The starting design is a 126-residue nanobody that sits against strands and loops of replication factor A protein 3 from Agaricomycetes.

Target sequence: MSNGIEQEVTPRVNSALLSNFQGRTIRLACKLVKFNDNGSLTVSAADGGQVVVQLVGEHEPISDTYLEIVGKVMDPTTIQMRGCIGLGADLDMKLVNDTINLIHDERFYGRMFSY

Starting nanobody: EVQLVESGGGLVQPGGSLRLSCAASGRTSSTYLFAWYRQAPGKGRELVAGIIKGFFLKYADSVKGRFTISRDNAKNTLYLQMNSLRPEDTAVYYCAASTSGNLPYDDISPSDIDYWGQGTLVTVSS

The two are predicted to dock like this:
């Protein structure tokens, strides 16, 4: 674990971006869809894509329908949860998704942070 | 098998509080959902609050902010703290459990429940 010399980046992504971040820790805004028999969750990301979330260990109680999941990308449709934050009962997923896509748009990102 | 025994019901004035308890016994280790349902006269059973996979909490909109579900795993006891009670909260309250891990978040109906308690009556009246 870094002592602060290297800034840890946990980018916010949608389901379409997961394949670009395999093996990395990301943040996924999502809506809880169902609980699965194997103990995982199915969630719907900001772009509507479904993602399987593997649960590991104990977690604090969460009562929100919308979540931000911090997790390691295991494959293009699966993340392993490391943390979870409630985002409430209503979230504008279109706005969230548009923001994610803007942040990752290389036409804006490269020009803004070239220097 | 899982056995569920509720206690703590009674008569309470509007604005009052009650705490329901549900003692669970038997093979509870494979239980994915513990919940409270209630049934008012002439109505079907409705979900009040649930704990799924031990830490996902769900509340009916009508009780959110007033009721709190919790579980003491060491005692295998489920609780429902009911505050700011209203006459429309009058119902028989049932403890419920399901061994199914395949549960839709938006619609956990009575048909998803494998085990029911006998119920405890809560009456909110002046």

Residues are numbered sequentially along each chain, not by an antibody scheme. The binder's CDR2 forms backbone hydrogen bonds with target Ile62 and sets Phe56 against target Leu32, Phe35 and Leu41. CDR3 bonds to the target backbone at Val33 and from Phe35 to Asp37. Every gain, loss and neutral effect described here is a computational estimate, as is every structure. Each variant is built from, and compared with, the best design so far, called the reference.

The first variant, Pro104Glu, is predicted to bind better than the starting design. The CDR3 proline only grazes target Val33 and Lys34, whereas the glutamate rests against Lys34. Opposite charges plausibly help, although no salt bridge appears. This variant becomes the reference.

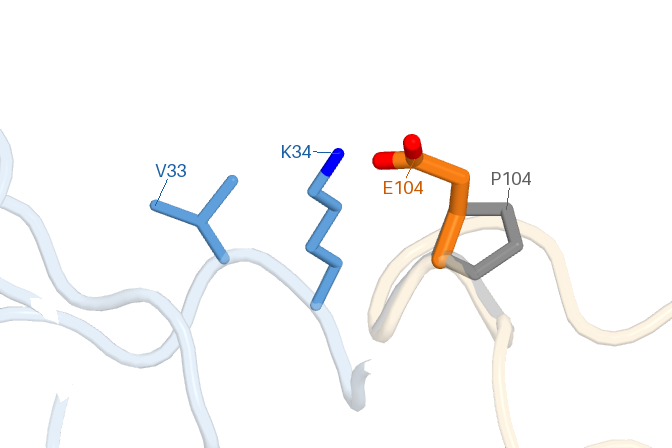
Pro104Glu beside target Val33 and Lys34, with the old side chain gray, the new one orange and target residues blue. Dashes in these pictures mark polar contacts in a single prediction; some don't hold up in repeat predictions, and the text doesn't count them.

If the binder acquires Thr31Ile, Tyr32Ile and Phe55Asn, the complex is expected to be more stable. Neither CDR1 isoleucine makes a lasting contact in this model. In CDR2, Asn55 gives up the phenylalanine's packing on target Leu55 and Met81, but hydrogen-bonds to the backbone of target His59 and touches Pro61. Binder Gly54 also gains a bond to His59. A small polar side chain may suit this target loop, though its share of the gain is not isolated. All three replacements are kept.

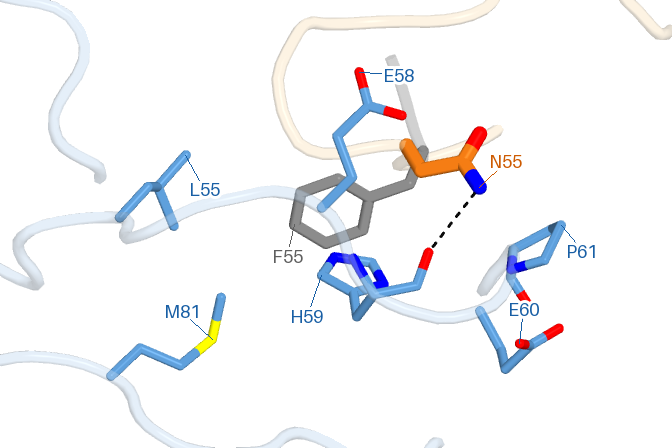
Phe55Asn with target Leu55, Met81 and the loop from Glu58 to Pro61.

Ser100Arg is classed as neutral for predicted affinity. The CDR3 serine has no steady partner, and the arginine only brushes target Asp37, apparently too little for the opposite charges to matter. The reference is unchanged.

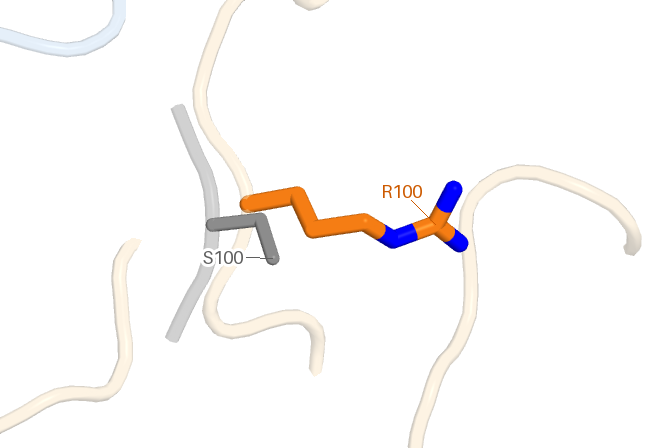
Ser100Arg, with no target residue near enough to be drawn.

When introduced into the reference, Gly101Pro greatly impairs predicted binding. The CDR3 glycine lies lightly along target Phe35, Asn36 and Asp37, and the proline presses on Asp37. Proline restricts the backbone and has no amide hydrogen to donate, either of which could outweigh the added packing. Glycine stays.

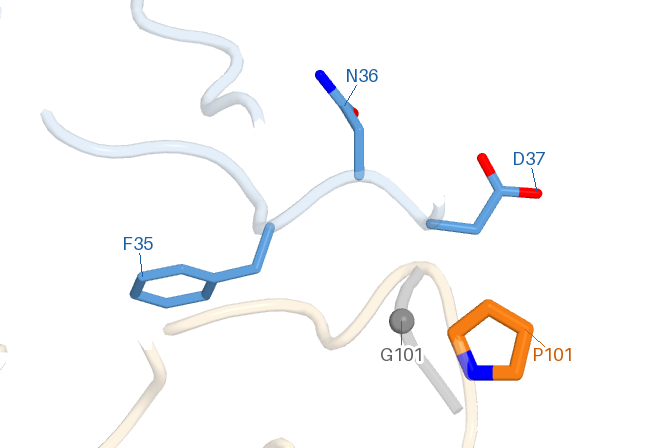
Gly101Pro beside target Phe35, Asn36 and Asp37.

Against the reference, the variant with Leu57Met, Gly101Leu and Leu103Thr is computed to be far worse. Binder Leu57 ordinarily covers target Pro61, Ile62 and Ser63, while Leu103 lies against target Phe35. The variant cannot be placed reliably on the target, so there are no new contacts to explain the loss, and it is discarded.

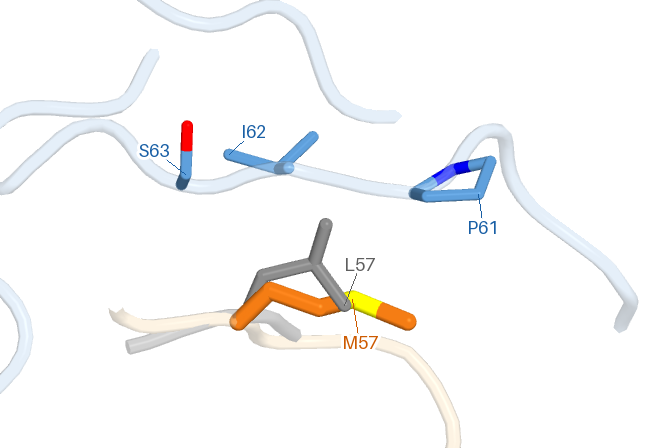
Leu57Met with target Pro61, Ile62 and Ser63.

With Leu103Asn alone, the complex is expected to be less stable. The asparagine keeps both the backbone bond and the packing with target Phe35, while binder Glu104 leaves target Lys34 and Phe56 gains target Leu67 and Cys84. A polar amide may be a poorer neighbor than leucine for an aromatic ring, but the contacts do not settle the cause. Leucine is retained.

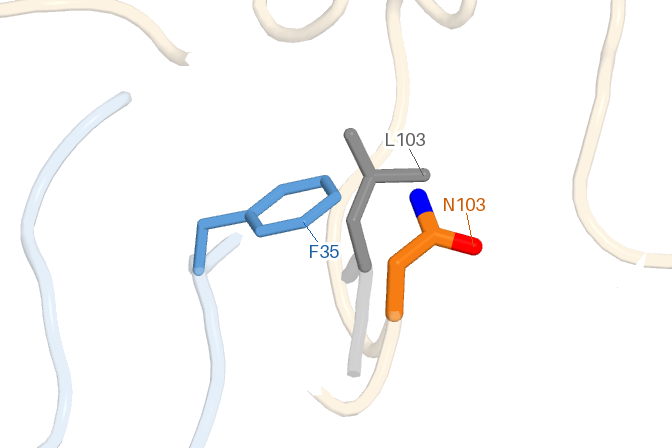
Leu103Asn next to target Phe35.

The combination of Ile52Phe, Asn102Asp and Asp107Asn is predicted to enhance affinity. Asp102 in CDR3 keeps the backbone bond to target Phe35 and adds a salt bridge with target Lys34, on which binder Glu104 no longer packs. Phe52 meets Phe35 as the isoleucine did, and position 107 has no steady contact in either form. Binder Phe56 gains target Leu67 and Met81 while losing Leu55. The salt bridge is an attractive explanation, but the replacements arrive together, and all three enter the new reference.

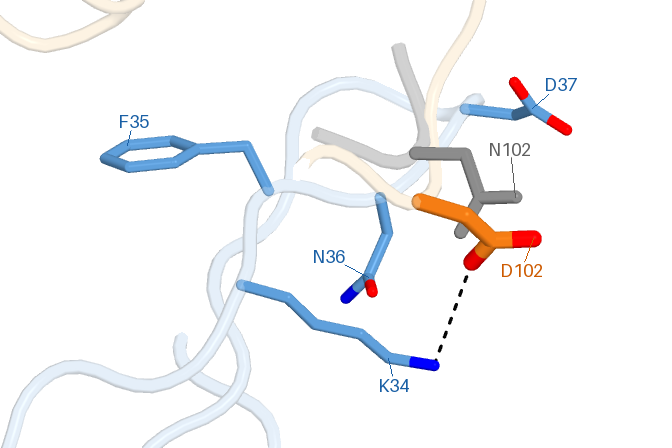
Asn102Asp with target Lys34, Phe35, Asn36 and Asp37.

Introducing Ile32Phe, Phe52Ile and Asp102Gly weakens modelled binding. Gly102 bonds through its backbone to target Phe35 and Asp37 but cannot form the salt bridge. Binder residue 32, which in this reference touches target Asp37, shifts to Phe35. The lost charge pair, the smaller side chain at 52 or this shift could each contribute, and none of the replacements is kept.

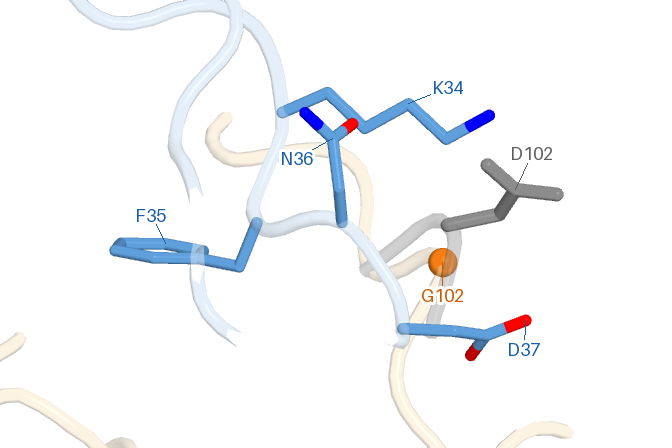
Asp102Gly alongside the target stretch from Lys34 to Asp37.

The variant carrying Lys53Phe, Asn55Ser and Gly101Lys fares far worse than the reference in the prediction. Phe53 adds packing on target Phe35, Leu41 and Leu55, yet binder residues 54 and 55 both lose their hydrogen bonds to target His59, and residue 101 loses its bond to target Asp37. Extra hydrophobic contact seems unable to make up for these losses. The reference stands.

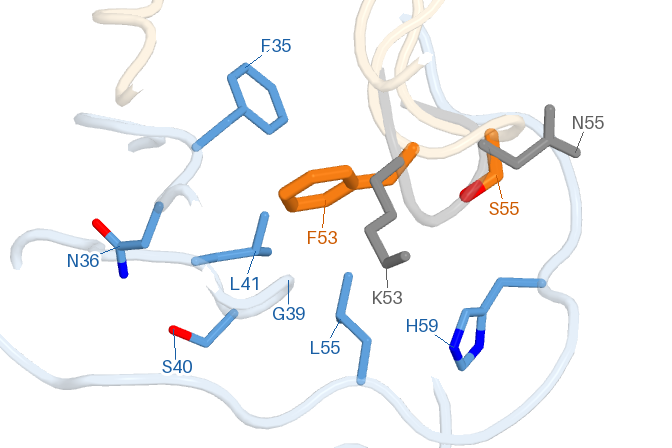
Lys53Phe and Asn55Ser among target residues including Phe35, Leu41, Leu55 and His59.

Should the binder take on Phe52Ile, Tyr59His and Gly101Arg, the modelled complex becomes much less stable. Binder residue 59 loses target Ser63, and Phe56 loses target Leu67, Met81 and Cys84. Arg101 preserves the backbone bond to target Asp37, so any harm at that position may come from fitting a side chain where glycine has none. The set is dropped.

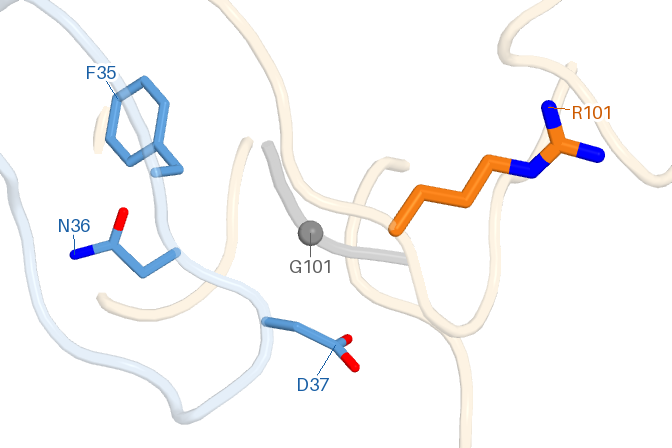
Gly101Arg near target Phe35, Asn36 and Asp37.

Tyr59Thr rates as roughly neutral in computed affinity. The threonine gives up the CDR2 tyrosine's contact with target Ser63, which suggests that this contact is dispensable and that its loss does not explain the preceding result. The reference keeps its tyrosine.

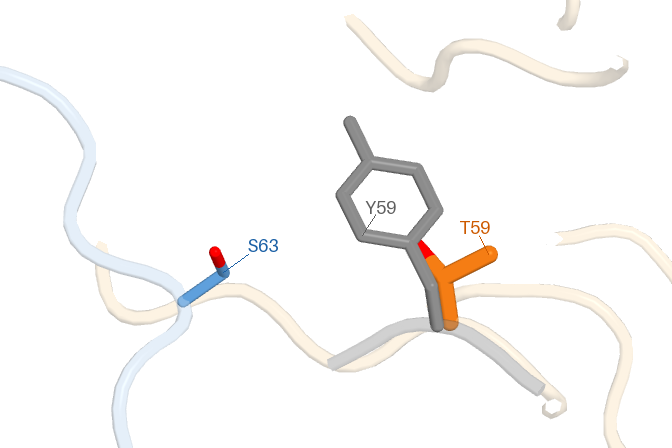
Tyr59Thr beside target Ser63.

Placed together in the binder, Phe56Tyr, Leu57Tyr and Glu104Asp severely impair predicted binding. Tyr56 still touches target Leu32, Phe35 and Leu41 but no longer reaches Leu67, Met81 or Cys84, perhaps because its hydroxyl is ill suited to so nonpolar a patch. Tyr57 keeps its backbone bond but stops packing on target Ile62 and Ser63. Either acid at 104 makes only glancing contact. None is carried forward.

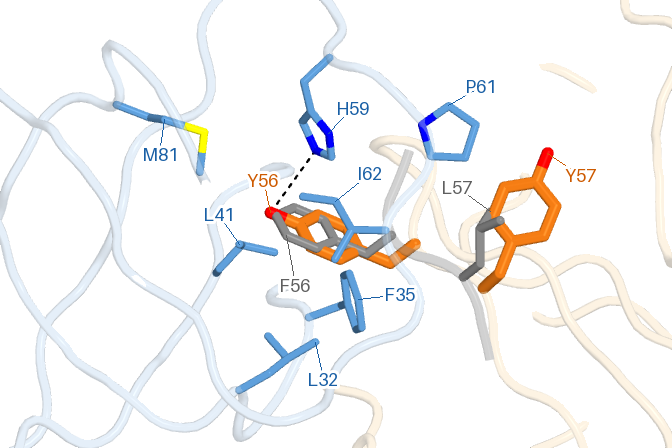
Phe56Tyr and Leu57Tyr with target residues including Leu32, Phe35, Leu41, Pro61 and Ile62.

Relative to the reference, Phe52Ile with Asn55Leu and Tyr105Phe gives a far worse prediction. The binder's new leucine cannot make the asparagine's hydrogen bond to target His59, and binder Gly54 loses its bond there too. Phe105 in CDR3 trades target Thr65 for packing on Val33 and Phe35. A looser hold on the His59 loop is one plausible cause, and the variant is set aside.

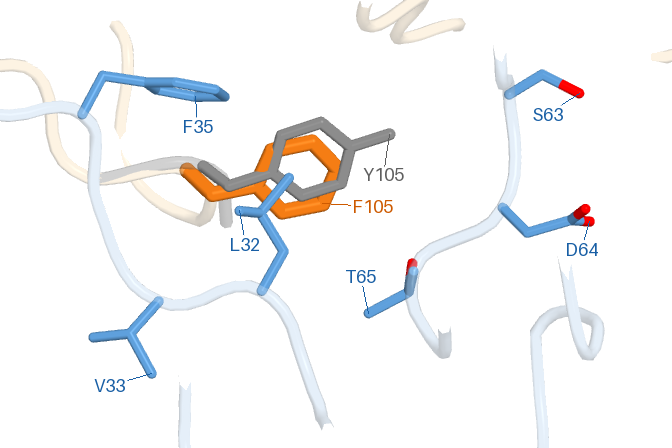
Tyr105Phe with target Leu32, Val33, Phe35 and Ser63 to Thr65.

If the binder acquires Ser100His, the complex is expected to be about as stable as before. Serine and histidine both merely skim target Asp37. As with arginine earlier, the side chain seems too peripheral to matter, and serine remains.

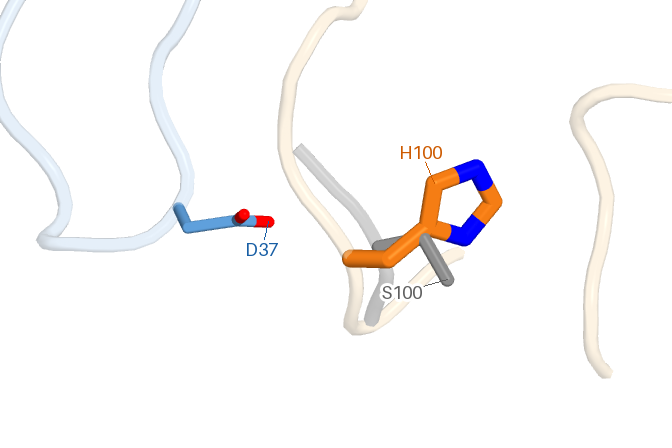
Ser100His near target Asp37.

The set Ile32Ala, Asp102Asn and Leu103Ser is predicted to reduce affinity sharply. Ala32 falls short of target Asp37, and Asn102 loses both the salt bridge to target Lys34 and the backbone bond to Phe35, bonding to Asp37 instead. Ser103 keeps its own backbone bond. The result fits a preference for an acid at 102 and leucine at 103, without separating the three effects. The reference is retained.

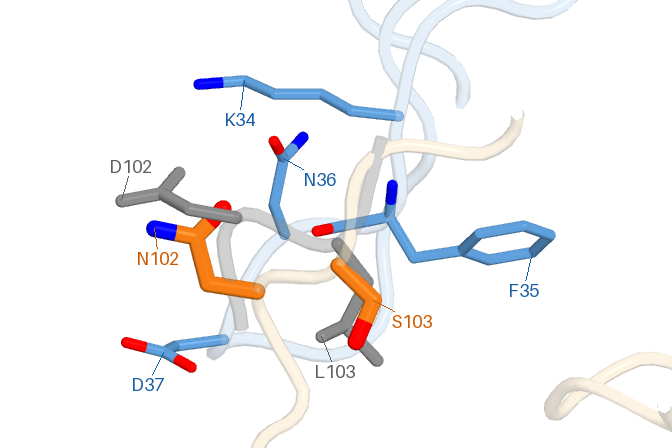
Asp102Asn and Leu103Ser beside target Lys34, Phe35, Asn36 and Asp37.

When Ile32Tyr, Phe56Val and Asp102Met are introduced, computed binding is much weaker. Val56 reaches only target Phe35 and Ile62, leaving most of the hydrophobic patch that phenylalanine covers, and Met102 has no charge to offer target Lys34. A new hydrogen bond from binder Tyr32 to the backbone of target Asp37 apparently does not compensate. These replacements are rejected.

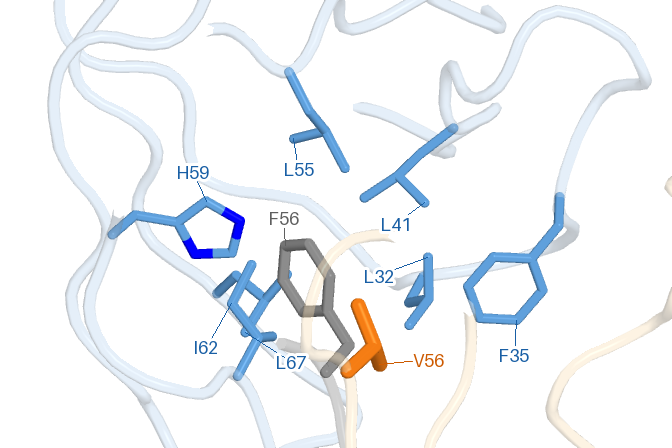
Phe56Val among target residues including Leu32, Phe35, Leu41, Ile62 and Leu67.

The variant with Lys53Ile, Asn55Tyr and Leu57Thr is modelled as far worse than the reference. Tyr55 spreads over target His59 to Ile62 and Met81, but the hydrogen bonds from binder residues 54 and 55 to His59 vanish again. Thr57 keeps its backbone bond and loses all of the leucine's packing. Either loss could outweigh the broad tyrosine contact, and the variant is not adopted.

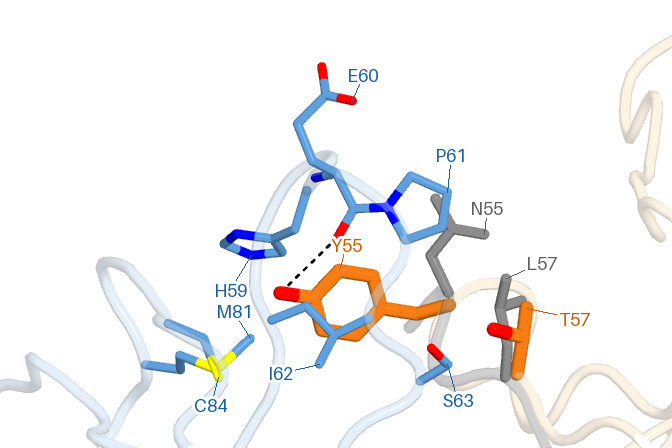
Asn55Tyr and Leu57Thr with target His59 to Ser63, Met81 and Cys84.

The best design overall therefore carries Thr31Ile, Tyr32Ile, Ile52Phe, Phe55Asn, Asn102Asp, Pro104Glu and Asp107Asn. It is predicted to bind far better than the starting nanobody, with a confidently modelled interface.

Final nanobody: EVQLVESGGGLVQPGGSLRLSCAASGRTSSIILFAWYRQAPGKGRELVAGIFKGNFLKYADSVKGRFTISRDNAKNTLYLQMNSLRPEDTAVYYCAASTSGDLEYDNISPSDIDYWGQGTLVTVSS

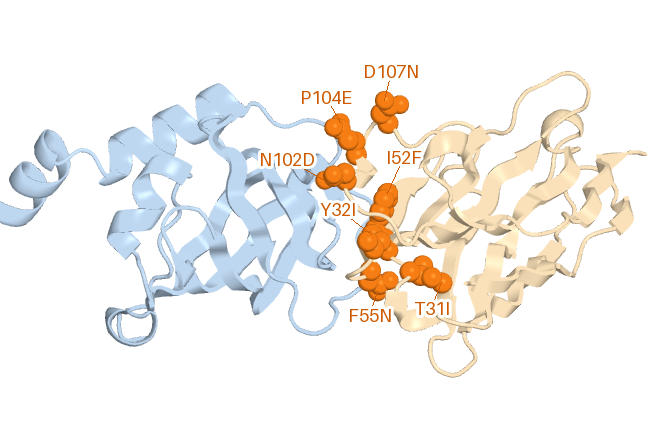
The whole final complex, with the target pale blue, the binder pale orange and side chains that differ from the start as orange spheres.

The predictions favor a binder that covers this target's hydrophobic patch and hydrogen-bonds to the backbone on either side. In CDR2, that means phenylalanine at 56 against target Leu32, Phe35, Leu41, Leu67, Met81 and Cys84, supported by a hydrophobic residue at 52. Asparagine at 55 bonds to the backbone of target His59, and leucine at 57 covers target Pro61 to Ser63. In CDR3, the favored pattern is glycine at 101, aspartate at 102 facing target Lys34, leucine at 103 and glutamate rather than proline at 104. Binder Tyr105 lies on target Leu32 and Thr65, and Asp106, never varied, pairs with target Lys31. Binder positions 59 and 100 tolerate the single replacements tried.

The predictions disfavor proline at binder position 101 and asparagine at 103, each tested alone. Combined replacements also argue, less directly, against other side chains at 101, tyrosine or valine at 56, removing the charge at 102, and trading the hydrogen bonds around position 55 for more hydrophobic contact.